Researcher: How does a small helical binder hold a surface that mixes long, positively charged side chains with small residues offering little to grip? The target is protein YqjC from Burkholderiaceae.

Target sequence: MRRILAAATLSVLATSAFANANSDTCQQKQDKISQQIEYARAHGNTAQVRGLQTALDQTRKNCSDASLEKRRQHRITQAQAKVESREADLKKAQDKNDSPKKIASRQRKLDEAREELKRAQEPVSP

Starting minibinder: MTEEELLEELRRYMEIAEPLLDKFNSEGFLSEEEEYELGEALRRMFELLVELYGMSPEEAREKYEQYFAPSEDGMELFFFYLQAMLEEFQEANQ

Co-folded model of the target and the binder:
């Protein structure tokens, strides 16, 4: 029997816990994991508690602020490249006199890439 | 699939996911292909665990939506959640 999950694209749920899924410092990462442990315990989710405890242990042993900053810079670089690609796509469509519908579609994709870059450049809220 | 076959298949996907997570933690990024491969391995691990637990499609969807996030930190946490599910399953069947 095929699971419903195979047909559903994962969308990031508007859960506040995952609005901060990426952390700027190892202390922030540990704090978020600790908060998630407290929530999971209060709701009796034993597998989640166990998994989060492993993640916390790994973070305490292996996390470095330099590594997290390297991840952040890489995400920014990728988002910048995506904006450049969407800008090129829009310019190409304009230069070819593509339909207004196609040009609007390229503009929407560019707008989305710019929002993604903006989010990647924002510091993680405490 | 039999329980033994499911557990063996689950271990195979864990062996795909672990080095990708290790690389991500040490190097700070994955290529687009590696990110896709990691996401697919995690999805397969979850599907196999759903089958092992006999989980309803509705419960499976709710857990996936609650615990999976496509961010780097989120995928790492999801892996550990899946690993804990496997451990609890095996302990319950001892």
């Amino acid at each position: 029997m095929r699971r419903i999950l195979a047909a559903a694209t994962l969308s990031v749920l508007a859960t506040s816990a995952f609005a901060n899924a990426n952390s700027d410092t190892c202390q922030q990462k540990q704090d978020k994991i600790s908060q998630q442990i407290e929530y999971a315990r209060a709701h009796g989710n034993t597998a989640q508690v166990r998994g989060l405890q492993t993640a916390l242990d790994q973070t305490r042993k292996n996390c470095s602020d330099a590594s997290l900053e390297k991840r952040r810079q890489h995400r920014i670089t990728q988002a910048q490249a995506k904006v450049e690609s969407r800008e090129a796509d829009l310019k190409k469509a304009q230069d070819k006199n593509d339909s207004p519908k196609k040009i609007a579609s390229r503009q929407r994709k560019l707008d989305e890439a710019r929002e993604e870059l903006k989010r990647a450049q924002e510091p993680v809220s405490p | 699939m039999t329980e033994e076959e499911l557990l063996e298949e689950l271990r195979r996907y864990m062996e795909i996911a672990e080095p990708l997570l290790d690389k991500f933690n040490s190097e700070g990024f994955l290529s687009e292909e590696e990110e896709y491969e990691l996401g697919e391995a995690l999805r397969r691990m979850f599907e196999l665990l759903v089958e092992l637990y006999g989980m309803s499609p509705e419960e499976a969807r709710e857990k996936y939506e609650q615990y999976f996030a496509p961010s780097e930190d989120g995928m790492e946490l999801f892996f550990f959640y899946l690993q804990a599910m496997l451990e609890e399953f095996q302990e319950a069947n001892q």

Modeller: It has to combine charge pairing with close packing. The binder's fourth helix starts out along the target's Thr46 to Gln58, with acidic side chains reaching target Lys29, Arg50, Arg71 and Arg75. All structures and changes in binding here are predictions, not measurements. Each design is compared with the parent sequence, the best so far, and its mutations are kept only if it ranks better.

Researcher: What does p.Val50Ala do? This valine in the binder's second helix has no steady target contact.

Modeller: It is predicted to be harmless. Alanine makes no steady contact either, although the pose shifts and binder Ala69 meets target Ala19.

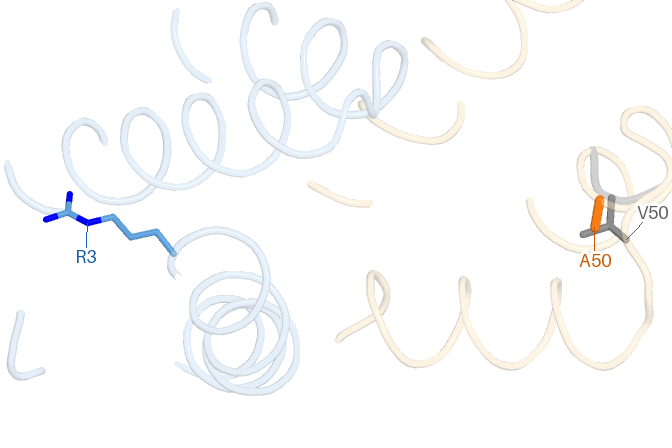
The site of p.Val50Ala with target Arg3, showing the old side chain in gray, the new one in orange and the target in blue. These views use one predicted model apiece and draw its polar contacts as dashes; the discussion ignores those that don't recur across predictions.

Researcher: And p.Asn25Glu + p.Glu65Val + p.Glu72Thr? Binder Asn25 hydrogen-bonds to target Arg71, Glu72 forms a salt bridge with target Arg75, and Glu65 has no regular partner.

Modeller: The modelled interface deteriorates sharply, leaving no reliable pose. Losing the Arg75 pairing may contribute, but the mutations cannot be separated.

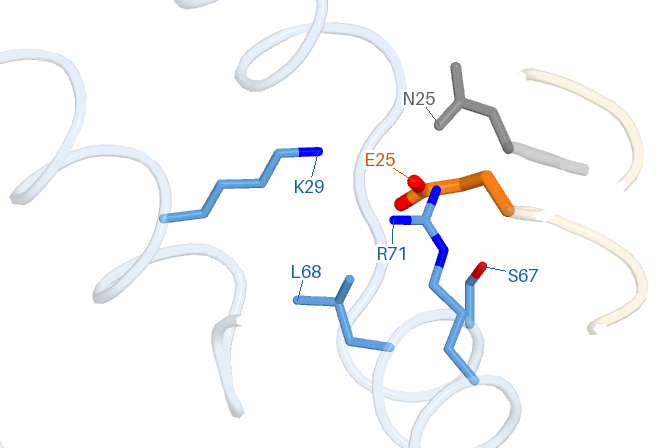
The p.Asn25Glu mutation with target Lys29, Ser67, Leu68 and Arg71.

Researcher: What about p.Glu51Gln, at another second-helix position without a lasting contact?

Modeller: It ranks about the same. The pose moves, but glutamine also finds no partner, so this charge seems dispensable.

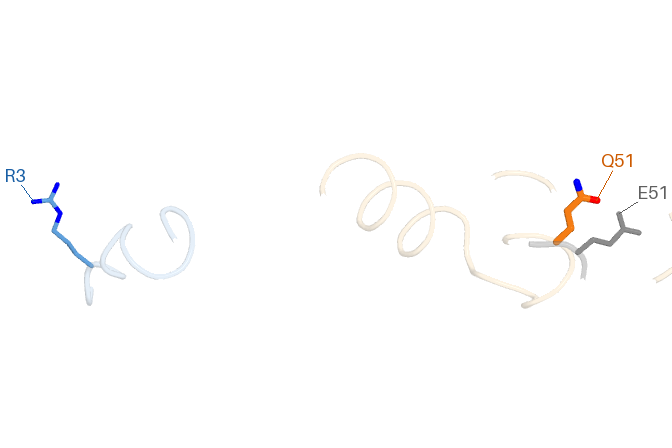
The p.Glu51Gln mutation with target Arg3.

Researcher: How does p.Glu88Lys fare? In the binder's fourth helix, Glu88 rests against target Thr46 and Ala47, hydrogen-bonding to the threonine and to the alanine's backbone.

Modeller: It is a large predicted loss, with no dependable placement of the binder. Lysine cannot accept those hydrogen bonds and would bring positive charge near target Arg50, which probably explains it.

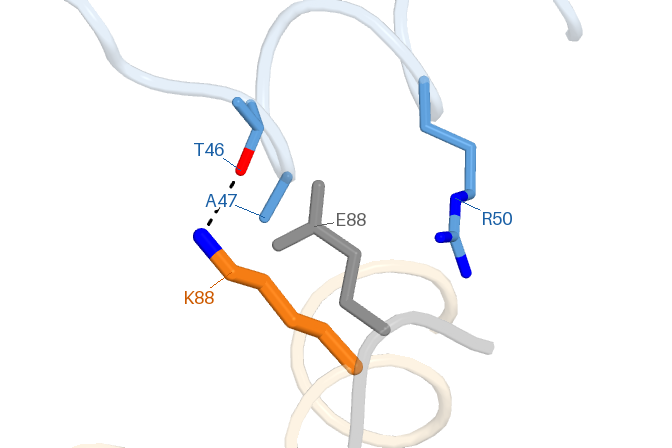
The p.Glu88Lys mutation with target Thr46, Ala47 and Arg50.

Researcher: Take p.Arg61Glu + p.Gly74Asp + p.Ala84Gly. Binder Arg61 grazes target Ile4, Gly74 grazes Phe18 and Ala21, and Ala84 sits against Ala47 and Arg50.

Modeller: This design ranks worse. Glu61 and Asp74 hold no contact, Gly84 only skims the target, and binder Asp73 loses its salt bridge to target Arg71, despite new packing elsewhere. Glycine removes a methyl group and tends to loosen helices, but may not be the sole cause.

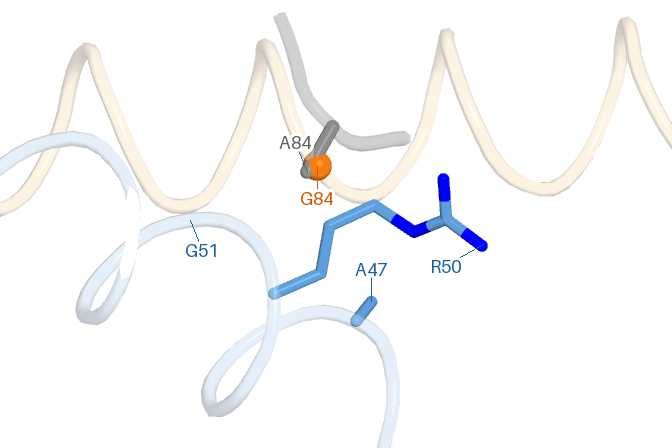
The p.Ala84Gly mutation with target Ala47, Arg50 and Gly51.

Researcher: What of p.Gln66Thr + p.Ser71Asp + p.Glu88Arg? Binder Gln66 brushes target Phe18, Ser71 brushes Ala21 and Asn22, and Glu88 has its hydrogen bonds to Thr46 and Ala47.

Modeller: It is less likely to bind, by the model. Thr66 loses touch, Asp71 meets target Asn20, and Arg88 scarcely reaches target Asn45. As the pose shifts, binder Tyr81 leaves target Ala47 and Gln48. This fits the lysine result, though position 88 is not isolated here.

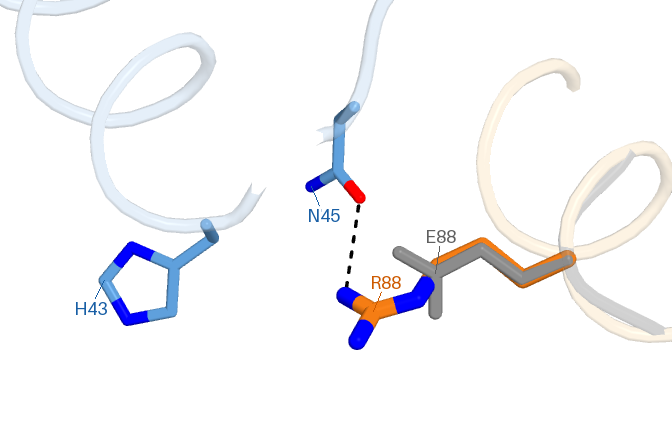
The p.Glu88Arg mutation with target His43 and Asn45.

Researcher: And p.Asn25Asp + p.Glu27Thr + p.Phe46Met? Binder Asn25 bonds to target Arg71, Glu27 lightly touches Lys70, and Phe46 has no stable contact.

Modeller: The modelled interface is no better or worse. Asp25 forms a salt bridge with Arg71, Thr27 still brushes Lys70, and Met46 lies against target Leu10. Added contacts need not bring a predicted gain.

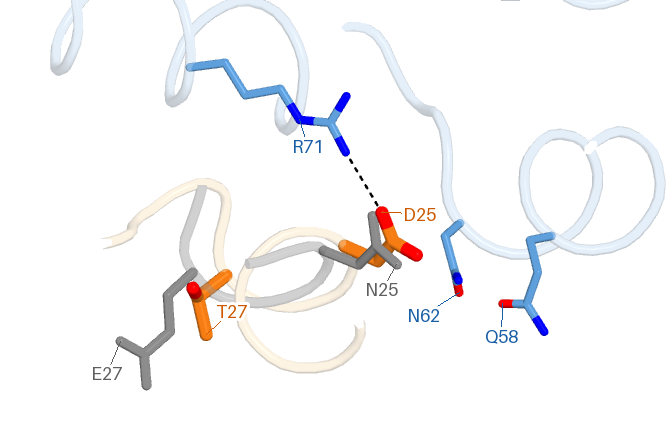
The p.Asn25Asp + p.Glu27Thr mutations with target Gln58, Asn62 and Arg71.

Researcher: What happens with p.Glu76Met? This fourth-helix glutamate forms a salt bridge with target Lys29.

Modeller: The modelled interface improves, and this becomes the parent sequence. Methionine lightly touches target Ala55, Gln58 and Thr59. In the shifted pose, binder Asn25 trades target Arg71 for Gln58 and Asn62, while the backbone of binder Gly28 bonds to Arg71. A flexible, uncharged side chain may let the helix settle better, with binder Asp73 still pairing with Lys29.

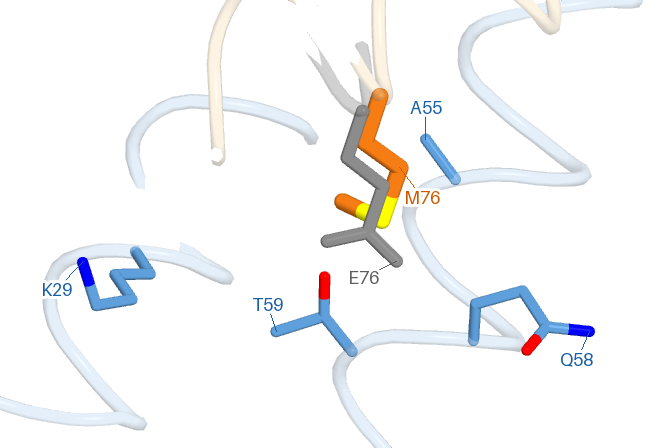
The p.Glu76Met mutation with target Lys29, Ala55, Gln58 and Thr59.

Researcher: How about p.Tyr36Trp + p.Asp73Asn + p.Glu88Asp? Binder Tyr36 has no steady partner, Asp73 pairs with target Lys29 and Arg71, and Glu88 holds Thr46 and Ala47.

Modeller: The combination is predicted to be very harmful, and no convincing pose emerges. Asparagine removes the charge at 73, while aspartate shortens the reach at 88. Either could matter, as could the tryptophan.

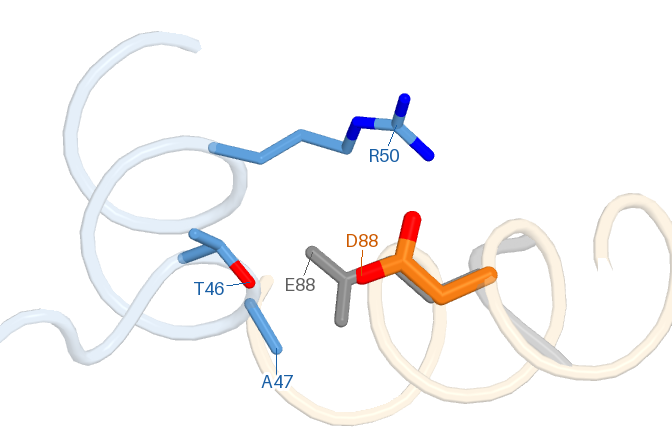
The p.Glu88Asp mutation with target Thr46, Ala47 and Arg50.

Researcher: Consider p.Glu27Asp + p.Glu32Gly + p.Glu72Asp. Binder Glu27 and Glu32 skim target Lys70 and Gln78 respectively, and Glu72 pairs with Arg71 and Arg75.

Modeller: The ranking hardly moves. Asp27 makes a backbone hydrogen bond with Lys70, Gly32 still skims Gln78, and Asp72 loses its salt bridges. Those bridges seem expendable in this setting.

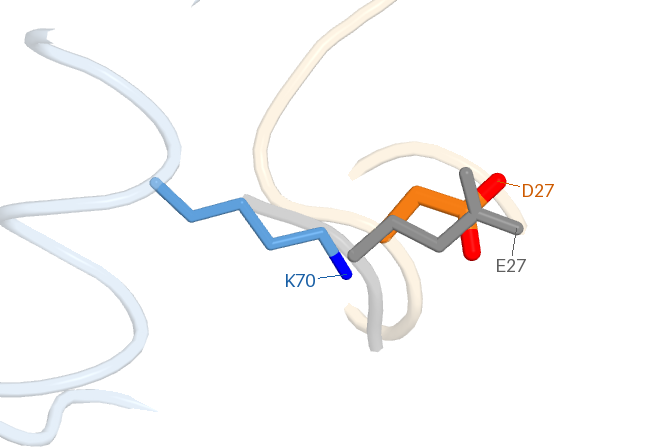
The p.Glu27Asp mutation with target Lys70.

Researcher: And p.Ser31Ile + p.Leu77Ala + p.Phe80Tyr? Binder Ser31, in a loop, brushes target His74 and Gln78. In the fourth helix, Leu77 contacts target Ile33, and Phe80 covers Gly51, Thr54, Ala55 and Gln58.

Modeller: That is a predicted gain, and all three join the parent sequence. Ile31 packs against His74, Ala77 just reaches target Leu52 and Ala55, and Tyr80 covers the same patch. Binder Met76 settles onto Ala55, and Glu88 gains a salt bridge to target Arg50. Isoleucine's extra nonpolar surface or a closer fit of the helix could be responsible, but no mutation is isolated.

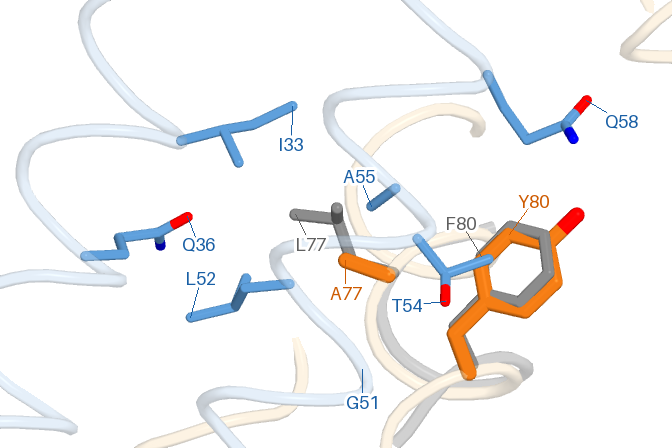
The p.Leu77Ala + p.Phe80Tyr mutations with target Ile33, Gly51, Leu52, Thr54, Ala55 and Gln58.

Researcher: What does p.Glu65Ser do, at a third-helix position with no regular partner?

Modeller: The prediction is neutral. Serine only grazes target Ser11, suggesting a peripheral position.

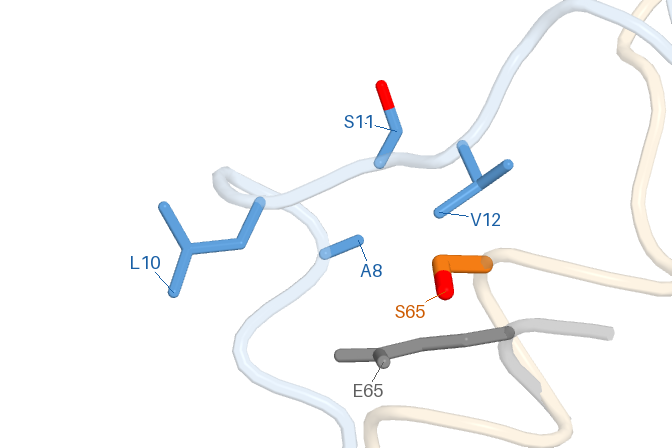
The p.Glu65Ser mutation with target Ala8, Leu10, Ser11 and Val12.

Researcher: How does p.Asn25Lys + p.Arg43Lys + p.Glu91Met compare? Binder Asn25 hydrogen-bonds to target Gln58, Arg43 sits near the like charge of Arg3, and Glu91 pairs with Arg50.

Modeller: It ranks far worse. Lys25 touches Gln58 without the hydrogen bond, Lys43 brushes target Leu10, and Met91 finds no partner. Binder Met76 slips from target Ala55 to Gln58. Removing an acid and adding a base plausibly suits this positive surface poorly.

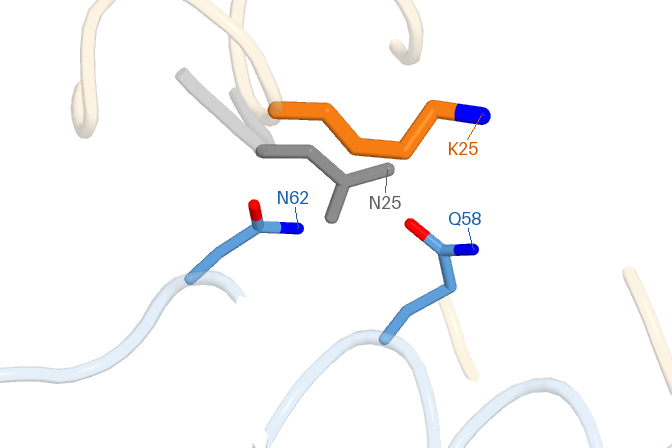
The p.Asn25Lys mutation with target Gln58 and Asn62.

Researcher: And p.Asn25Ser + p.Ile31Val + p.Asp73Met? Binder Asn25 bonds to target Gln58, Ile31 rests on His74, and Asp73 bridges Lys29 and Arg71.

Modeller: By the model, it is much less likely to bind. Ser25 keeps only faint contacts, while Val31 stays on His74. Met73 packs against target Lys29, Ile33 and Thr59 but cannot form salt bridges, and binder Phe24 and Gly28 lose Arg71. The missing charge is a likely contributor, as it may have been with asparagine.

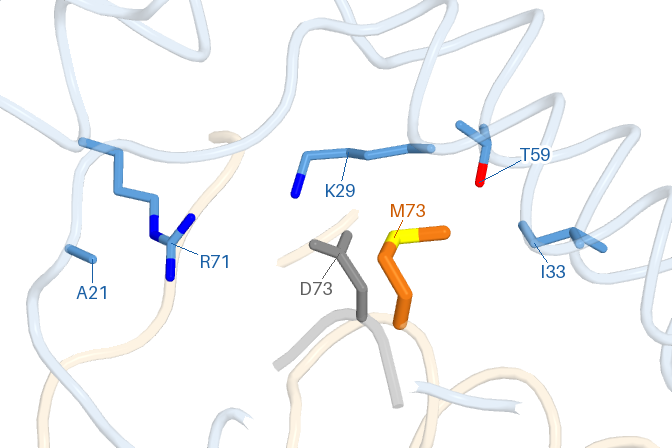
The p.Asp73Met mutation with target Lys29, Ile33, Thr59 and Arg71.

Researcher: What about p.Arg61Lys? This third-helix arginine now has no lasting contact.

Modeller: It is predicted to be harmless. Lysine keeps the charge and likewise stays unengaged.

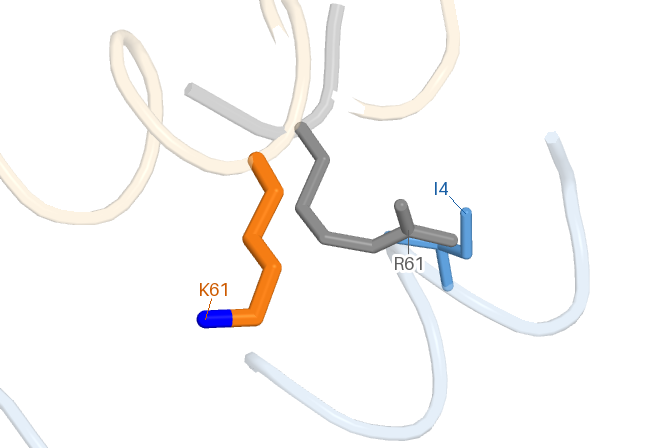
The p.Arg61Lys mutation with target Ile4.

Researcher: Take p.Glu32Leu + p.Tyr36Asp + p.Phe68Asp. Binder Glu32 now hydrogen-bonds to target Gln78 and pairs with Lys82, while neither aromatic residue steadily touches the target.

Modeller: The predicted loss is large, with no trustworthy pose. Leucine cannot make those polar contacts, and replacing aromatic rings with charges might disturb the binder's own fold. The cause remains unresolved.

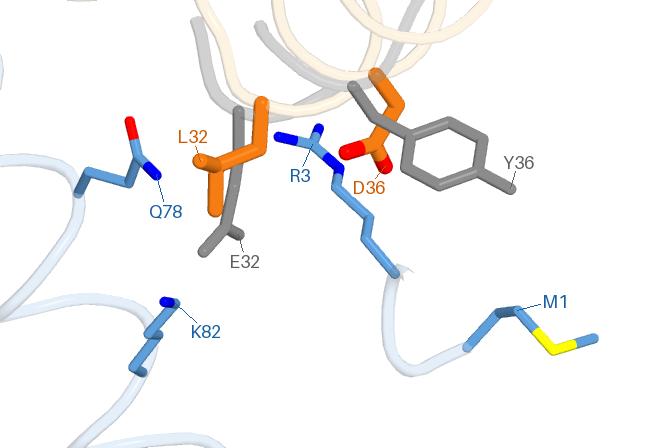
The p.Glu32Leu + p.Tyr36Asp mutations with target Met1, Arg3, Gln78 and Lys82.

Researcher: And p.Gly28Glu? This loop glycine bonds to target Arg71 through its backbone.

Modeller: The modelled interface deteriorates. Glu28 finds no partner, and although binder Glu27 pairs with target Lys70, binder Asn25, Ile31 and Glu72 all lose interactions. Glycine probably permits a loop shape that glutamate disfavors.

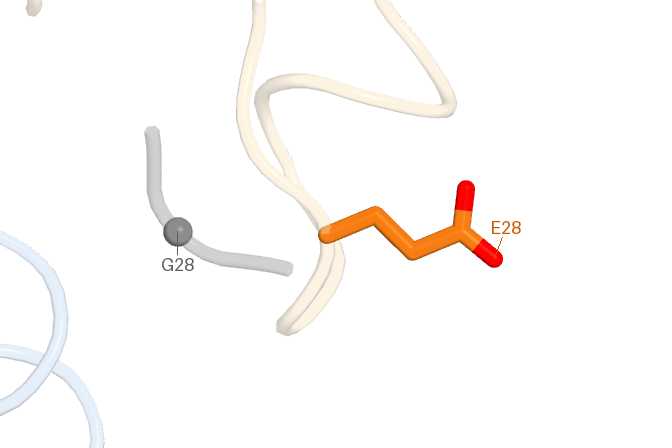
The site of p.Gly28Glu.

Researcher: What of p.Asn25Ser + p.Glu32Tyr + p.Glu40Arg? Binder Asn25 bonds to target Gln58, Glu32 holds Gln78 and Lys82, and Glu40 brushes Arg3.

Modeller: It ranks level with the parent sequence. Ser25 bonds to target Asn62, Tyr32 only skims Gln78, and Arg40 loses touch. Tolerance here suggests that Ser25 and the loss of Glu32 do not alone explain the earlier predicted losses.

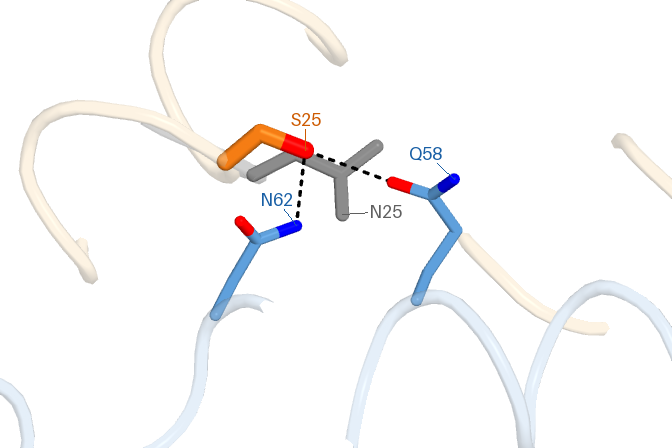
The p.Asn25Ser mutation with target Gln58 and Asn62.

Researcher: And p.Phe29Tyr? This loop ring lies against target Lys70, Arg71 and His74.

Modeller: There is no appreciable predicted change. Tyrosine keeps the same packing, so the ring seems to do the work and the hydroxyl adds little.

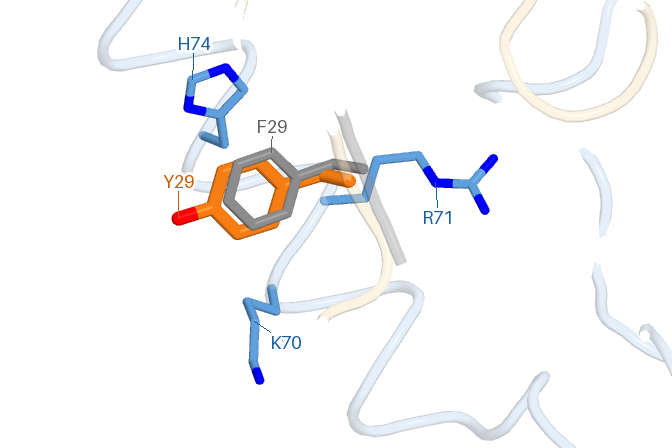
The p.Phe29Tyr mutation with target Lys70, Arg71 and His74.

Researcher: Which design comes out best?

Modeller: The one carrying p.Ser31Ile + p.Glu76Met + p.Leu77Ala + p.Phe80Tyr. It ranks better than the start, and its interface is predicted with confidence.

Final sequence: MTEEELLEELRRYMEIAEPLLDKFNSEGFLIEEEEYELGEALRRMFELLVELYGMSPEEAREKYEQYFAPSEDGMMAFFYYLQAMLEEFQEANQ

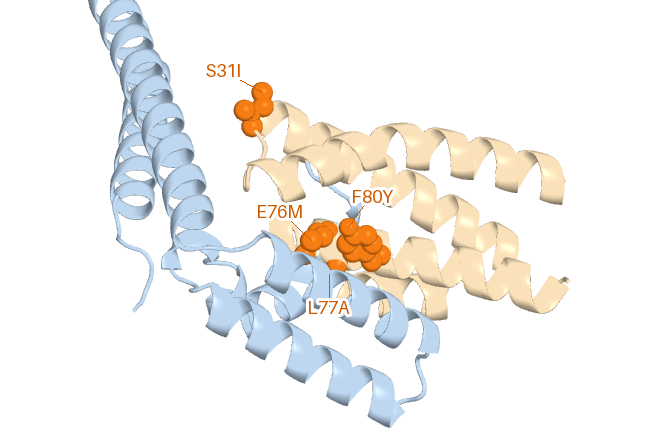
The final complex, with the target pale blue, the binder pale orange and the changed side chains as orange spheres.

Researcher: What does this target want from a binder?

Modeller: The predictions favor a fourth helix with an uncharged middle and acidic ends. Binder Met76, Tyr80, Tyr81 and Ala84 lie along the target between Ala47 and Gln58, with a small alanine at 77. Glu88 bonds to target Thr46 and Ala47 and joins Glu87 and Glu91 around target Arg50. At the other end, Asp73 pairs with target Lys29 and Arg71, though the evidence for it comes from combined mutations.

In the binder's loop, they favor Gly28, an aromatic ring at 29 and a branched nonpolar residue at 31, facing target Arg71 and His74. Position 25 tolerates small polar residues in the combinations tried. They argue against positive charge at 88, removing the acid at 73, and glutamate at 28 or 76, so even on this basic surface an acid is favored only in the right place.